# A nanobody against ribosomal protein uS19c

A proline at the start of a short helix lies at the heart of this site, with hydrophobic loop residues and several glutamates nearby. The target is the small ribosomal subunit protein uS19c from Glomeromycetes, and the binder is a 121-residue nanobody.

Target sequence: MSRSLKKPLFINEKLLKKIEKVNQEGGKKAFKTWARSSVISPEMIGHTLLIHNGKKFLSRQITQDMVGHKLGEFAPTRQIGTHANE

Starting nanobody: QVQLVESGGGLVQAGGSLRLSCAASGFGDRILFMAWYRQAPGKEREWVAAIIKSSGSTRYADSVKGRFTISRDNAKNTVYLQMNSLKPEDTAVYYCNVLARVGDYRGRLYWGQGTQVTVSA

The two are predicted to dock like this:
Amino acid sequence: MSRSLKKPLFINEKLLKKIEKVNQEGGKKAFKTWARSSVISPEMIGHTLLIHNGKKFLSRQITQDMVGHKLGEFAPTRQIGTHANE
Amino acid sequence: QVQLVESGGGLVQAGGSLRLSCAASGFGDRILFMAWYRQAPGKEREWVAAIIKSSGSTRYADSVKGRFTISRDNAKNTVYLQMNSLKPEDTAVYYCNVLARVGDYRGRLYWGQGTQVTVSA
């Protein structure tokens, strides 16, 4: 049979509701998220997310090039140096 | 091959209505969500509305809430934007946008060619 995905790709709806709330507050205030497996959607562009990597939150501003990837790709579990990009 | 085809644009007087359609072909079951964006002359492209394919959950920009409704055909990869109480500031090229799965690991954005909506005073 054809190779199947281990998990279907999805967009986390709680994350989208948080994006909407931040937009309603008139800014792009950074916020924490644990939703590492969510696909990045275009609504998230320009927002700064603090993405949990298993130990700490790494700050990432979402750009158009990141759309379609998972959030967790930008908060690696064993990387150092992301702190320098505050 | 994949294709996005918008239709339903045109000229309408303020207060009027239009219904935009976007037919998405070639995606099979890979669509994660569908959205409408618009771009007025001299302005940045802005998000208008979106629908998540799996749940049917809808979202709208504040500027169109209560006037626009996004919906989809249950059996097809077609999304609609019903635009009521149109205002001259809704004048723009409206683009269909699809985020669809590519392979095992990620999605990709696809854009249509756009359809012009012009709202006269």

All structures are computed, and the effect of each change is inferred from a predicted interface rather than measured. Numbering runs sequentially along each chain, not by an antibody scheme. Every change is to the nanobody, and each step is compared with the working design, the best so far. Initially, the nanobody's F33, Y37 and L109 surround the target's proline, P42.

## The acidic helices and neighbouring loops

Step 1 makes R59->L in CDR2, where the arginine lies against target L16 and forms a salt bridge with E20. The variant is predicted to bind worse. It has no reliable pose, but leucine cannot pair with E20, which probably matters beside this acidic helix.

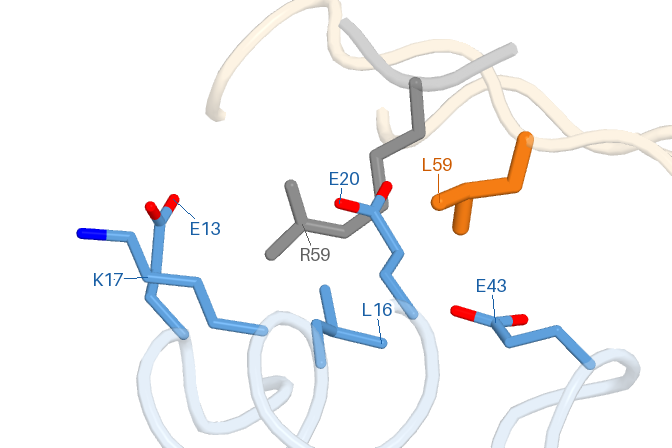
R59->L with target E13, L16 and E20, showing the old side chain in gray, the new one in orange and target residues in blue. Dashes in these pictures mark polar contacts in a single prediction; the text goes by what most predictions agree on, which may be fewer bonds.

Step 2 combines K53->S + D104->E + L109->Q. K53 has no steady partner, while in CDR3, D104 touches target L5 and L109 covers P42 and V67. Predicted binding is about the same, and the changes are not kept. In a shifted pose, Q109 hydrogen-bonds to the target's V67 backbone and E104 grazes L9, but the binder's G107 loses its backbone bond to G68. Gains and losses may cancel.

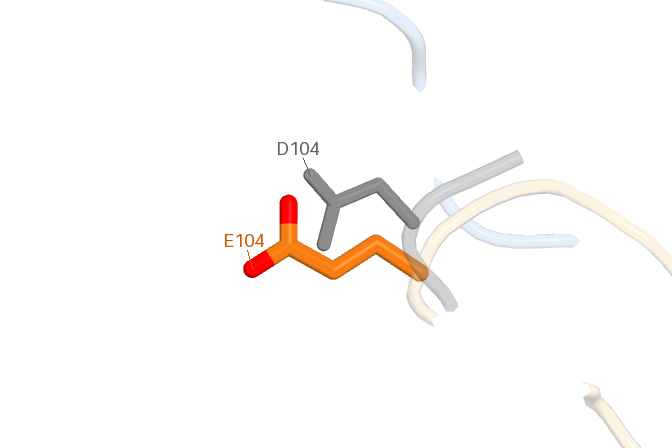
D104->E, with the old binder laid onto the new pose and no target residue close enough to draw.

Step 3 tests F33->Y in CDR1, whose ring rests on target I11, S41 and P42. The change is predicted to be advantageous and enters the working design. Tyrosine keeps that packing and adds a hydrogen bond to E43, so the likely benefit is a hydroxyl within reach of the carboxylate.

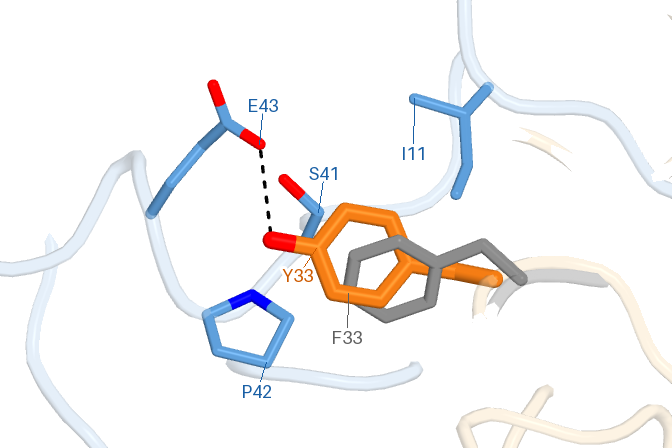
F33->Y beside target I11, S41, P42 and E43.

Step 4 makes L32->I + S55->D + G107->V. L32 contacts target L9 and V39, S55 hydrogen-bonds to E13, and G107 pairs backbone to backbone with G68. The set is predicted to be severely damaging, and no dependable pose emerges. Aspartate could repel E13 and valine could crowd the backbone pairing, though neither effect is isolated.

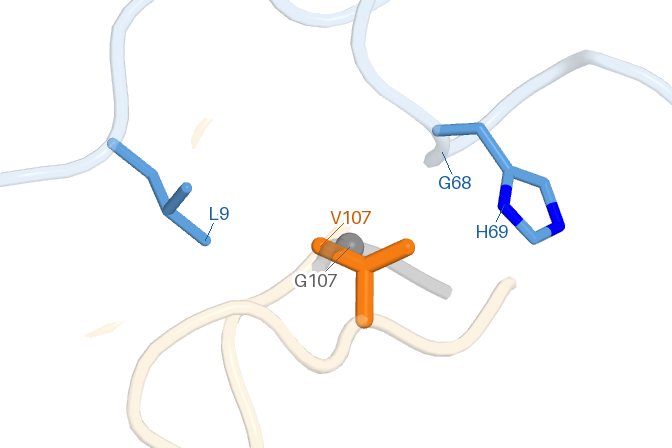
G107->V near target L9, G68 and H69, with the variant laid onto the earlier pose.

In step 5, Y33->L + S57->R + R101->K replaces the ring on target I11, S41, P42 and E43, a serine bonded to E13, and an arginine lying on L9. Predicted binding is far worse. The model cannot place this variant with confidence. Losing the ring and its hydroxyl is a plausible cause, but the other changes may contribute.

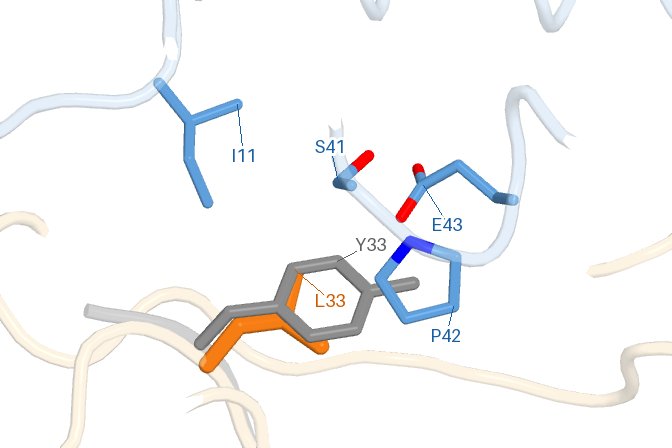
Y33->L with target I11, S41, P42 and E43.

Step 6 applies S55->D + L99->Y + Y105->I. S55 bonds to target E13, L99 touches S41, and Y105 only brushes L9, K70 and E73. This variant is predicted to bind much worse, and its pose is uncertain. Charge repulsion at E13 is again a suspect, as is fitting a larger ring at position 99.

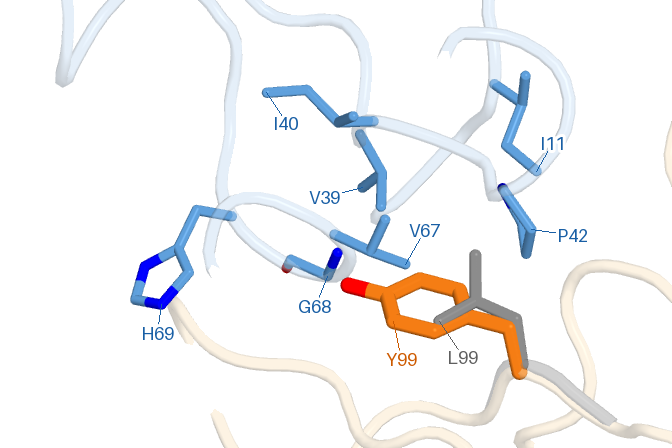
L99->Y near target V39, I40, P42 and V67, with the variant laid onto the earlier pose.

## The hydrophobic patch and its edges

Step 7 tries I52->H, at a CDR2 position that contacts target I11, E13 and L16. The change is predicted to be damaging. Histidine stays on I11 and L16 and hydrogen-bonds to E43, while the binder's R59 trades its salt bridge with E43 for one with E13. The new bond may simply displace an existing interaction.

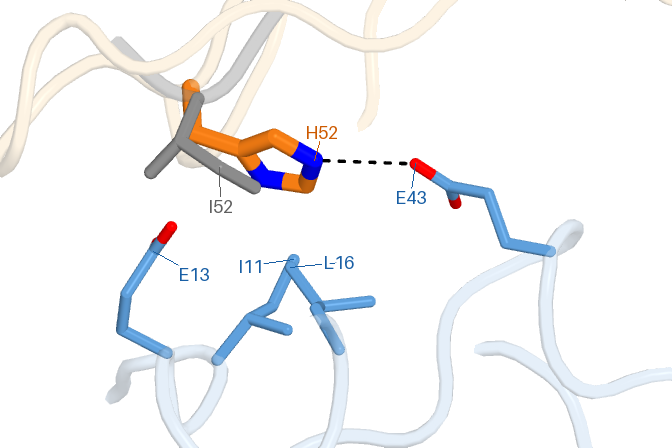
I52->H among target I11, E13, L16 and E43.

Step 8 introduces L32->Y + R101->E + Y105->D. L32 sits on target L9 and V39, R101 lies on L9, and Y105 skims L9, K70 and E73. The variant is predicted to bind better, and all three changes are carried forward. Y32 extends the packing to F10, E101 forms a salt bridge with K70, and D105 has no stable contact. The binder's R30 also reaches L9 and the K7 backbone. Broader hydrophobic coverage and a better charge match to nearby lysines could both help.

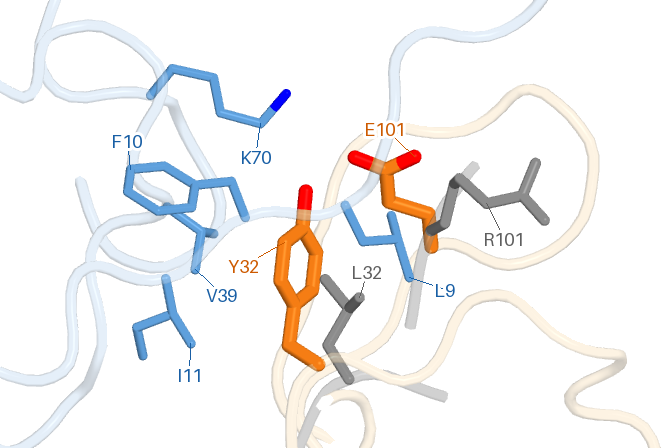
L32->Y and R101->E with target L9, F10, V39 and K70.

Step 9 makes L109->Q alone, replacing the leucine over target P42 and V67. Binding is predicted to be worse. Glutamine touches the same residues without gaining a hydrogen bond, so it probably puts an unsatisfied amide against a nonpolar surface.

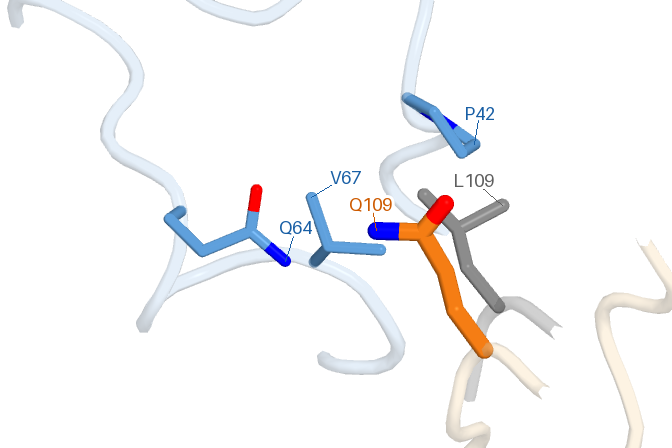
L109->Q beside target P42, Q64 and V67.

Step 10 combines I52->L + L99->H + G107->S. I52 contacts target I11 and E13, L99 contacts V39 and S41, and G107 bonds to the G68 backbone. The prediction is for much worse binding, with no trustworthy pose. Altering the shape of both aliphatic residues along with the glycine may disrupt a close fit.

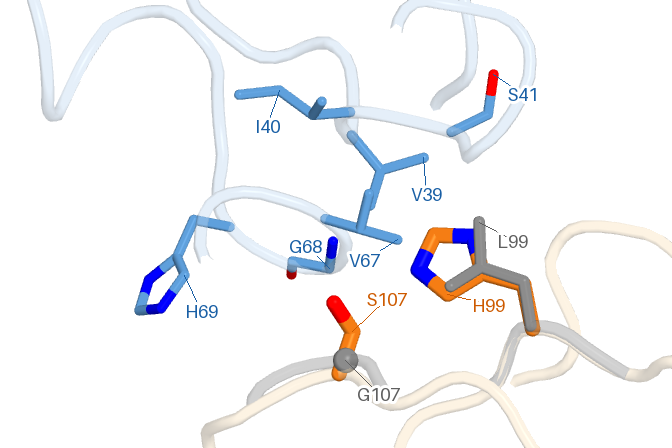
L99->H and G107->S near target V39, S41, G68 and H69, with the variant laid onto the earlier pose.

Step 11 repeats I52->H on the current working design, where the isoleucine rests on target I11 and E13. Here it is predicted to be strongly damaging. No reliable pose is available to explain why, though a polar ring may fit poorly in the space isoleucine fills in this arrangement.

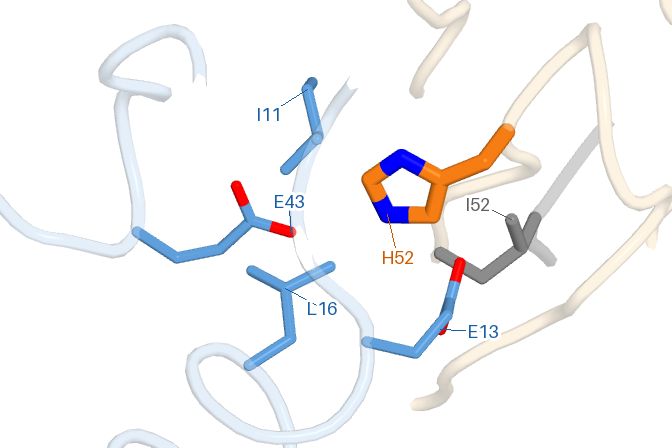
I52->H with target I11, E13, L16 and E43.

Step 12 isolates G107->S, at the backbone pairing with target G68. The variant is predicted to bind far worse. Serine still bonds to the G68 backbone and now packs against that residue, but the binder's R106 loses its hydrogen bond to the V67 backbone. In this pose, even a small side chain may unsettle the loop.

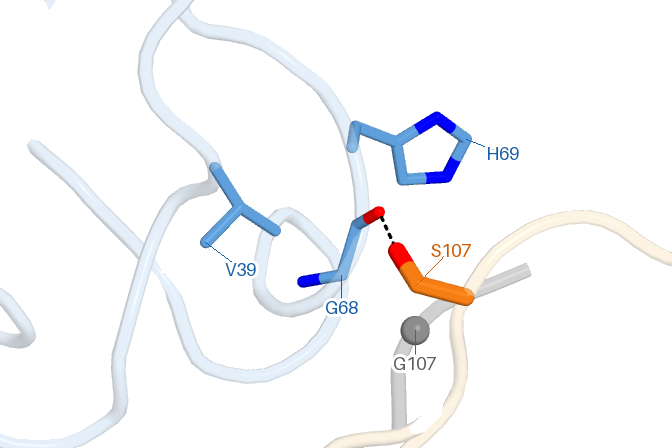
G107->S beside target V39, G68 and H69.

Step 13 makes Y32->L + Y33->W + K53->S. Y32 covers target L9, F10 and V39, Y33 packs on I11, S41 and P42 and bonds to E43, and K53 has no lasting contact. Together the changes are predicted to be damaging. L32 retains only L9, W33 loses S41 and E43, and the binder's R30 releases K7 and L9. Thinner CDR1 contact is the likely cost.

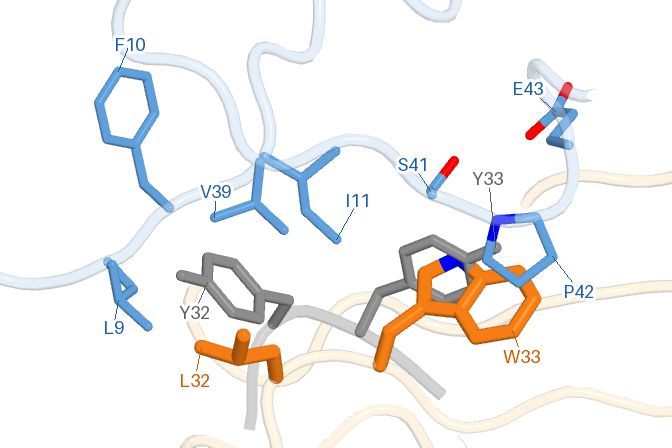
Y32->L and Y33->W with target L9, F10, V39, S41, P42 and E43.

## The surface around P42

Step 14 brings together I52->H + G107->S + L109->Q. The outgoing residues contact target I11 and E13, the G68 backbone, and P42 and V67, respectively. Although each change alone is predicted to damage this same working design, the combination is predicted to bind better and is adopted.

The pose shifts. H52 packs on target I11 and L16 and bonds to E43, which Y33 no longer does. S107 bonds to the G68 backbone, and Q109 stays on V67 while gaining a hydrogen bond to Q64. Framework Y37 also bonds to Q64 and packs on P42. The changes appear to depend on one another, perhaps because the new position accommodates them all and gives the glutamine a polar partner.

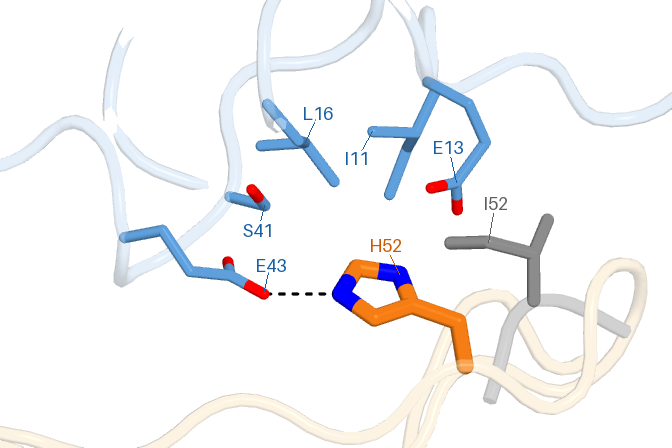
I52->H with target I11, L16, S41 and E43.

Step 15 tests Y32->I + Y33->K + G103->D. Y32 lies on target L9, I11 and V39, Y33 on I11, S41 and P42, and the G103 backbone bonds to K6. The set is predicted to be severely damaging. The nanobody takes a different pose, with I32 on R60 and F74, K33 paired with D65, and D103 without a steady partner. Removing both rings may leave too little to hold the original site.

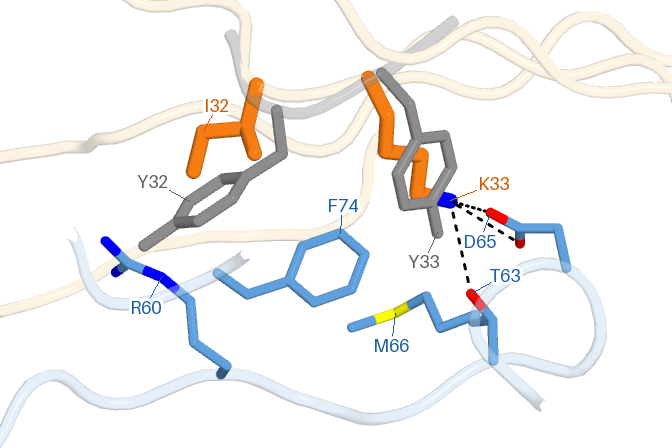
Y32->I and Y33->K near target R60, D65 and F74, with the old binder laid onto the new pose.

Step 16 restores three starting residues with Y32->L + H52->I + S107->G. These remove the ring on target L9, I11 and V39, the histidine on I11, L16 and E43, and the serine bonded to G68. Predicted binding is much worse. In a shifted pose, L32 keeps only L9 and I52 only L16, while G107 pairs with the G68 backbone. The binder's R30 loses K6, K7 and L9. Reduced packing probably contributes, and Q109 is left without the changes that accompanied it.

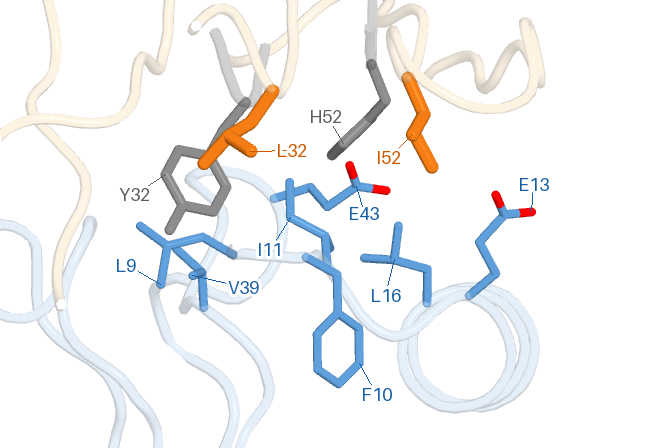
Y32->L and H52->I with target L9, I11, L16, V39 and E43.

Step 17 applies Y32->L + Y33->F + L99->H. The tyrosines cover target L9, I11, V39, S41 and P42, and L99 now touches G68. The variant is predicted to bind far worse. L32 keeps L9 and V39, F33 keeps the packing of Y33 and adds V67, and H99 moves to V67. The binder's R30 again loses its contacts, as in every step containing Y32->L, which suggests that Y32 helps position this part of CDR1.

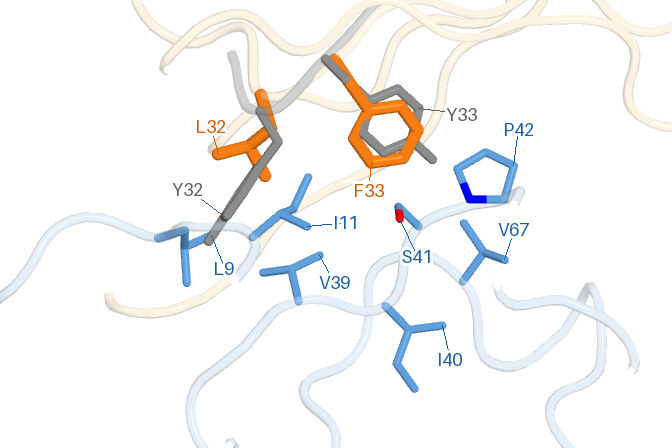
Y32->L and Y33->F with target L9, I11, V39, S41, P42 and V67.

## The CDR2 loop

Step 18 makes K53->S alone, at a position with no steady target contact. It is predicted to be tolerated, with no clear gain, and is not kept. Serine finds no partner either, and the loss of the binder's E101 contact with L9 appears to matter little.

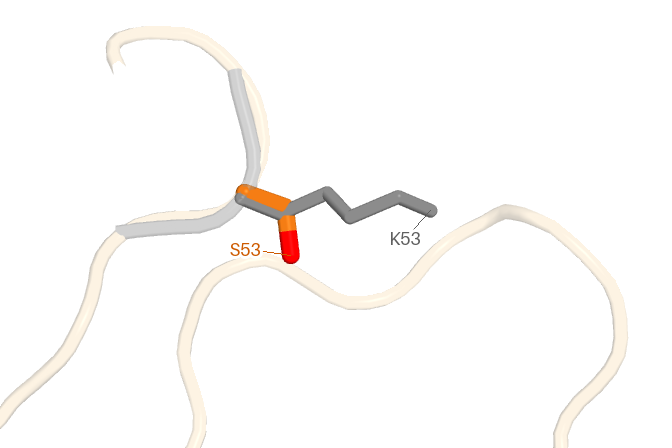
K53->S, with no target residue close enough to draw.

Step 19 tries T58->I, also at a residue without a stable partner. Predicted binding is essentially unchanged, and threonine stays. Isoleucine makes no lasting contact, so its added hydrophobicity probably has nothing to act on.

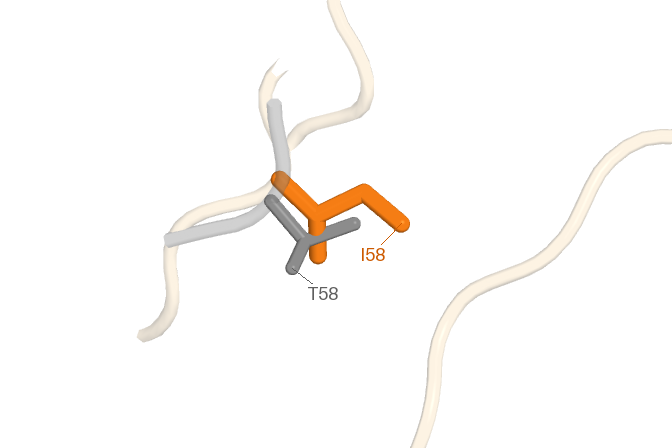
T58->I, with no target residue near enough to be shown.

## The whole interface

The best design is the one from step 14, carrying L32->Y + F33->Y + I52->H + R101->E + Y105->D + G107->S + L109->Q. It is predicted to bind far better than the starting nanobody, with a confidently modelled interface.

Final nanobody: QVQLVESGGGLVQAGGSLRLSCAASGFGDRIYYMAWYRQAPGKEREWVAAIHKSSGSTRYADSVKGRFTISRDNAKNTVYLQMNSLKPEDTAVYYCNVLAEVGDDRSRQYWGQGTQVTVSA

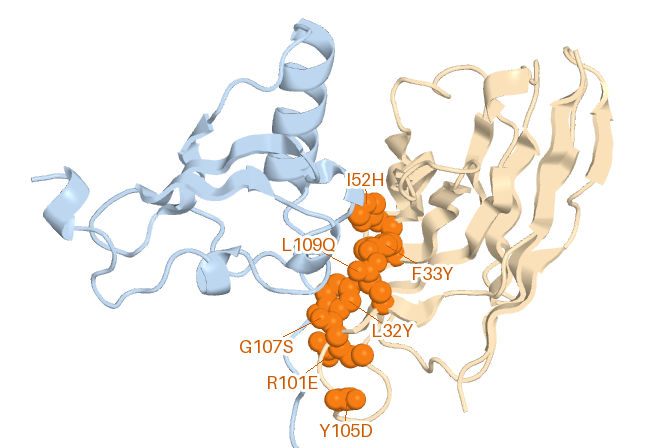
The final complex, with the target in pale blue, the binder in pale orange and side chains that differ from the start as orange spheres.

The predictions favor aromatic cover for the target's L9, I11, V39 and P42, supplied by tyrosines at binder positions 32 and 33. They also favor donors and positive charge facing its glutamates: S55 and S57 at E13, R59 at E13 and E20, H52 at E43, and R106 at E73. Target K6 pairs with the binder's D104, while Y37 and Q109 hydrogen-bond to Q64. CDR3 runs close to G68, where position 107 carries glycine or, in the shifted pose, serine.

The predictions argue against leucine at 59 and against introducing H52, S107 or Q109 singly, since these are favorable only as a set. With less certainty, because the changes come in groups, they disfavor aliphatic or charged replacements for the CDR1 tyrosines, aspartate facing E13, and rings in place of L99. Positions 53 and 58 tolerate the changes tried but offer no predicted gain.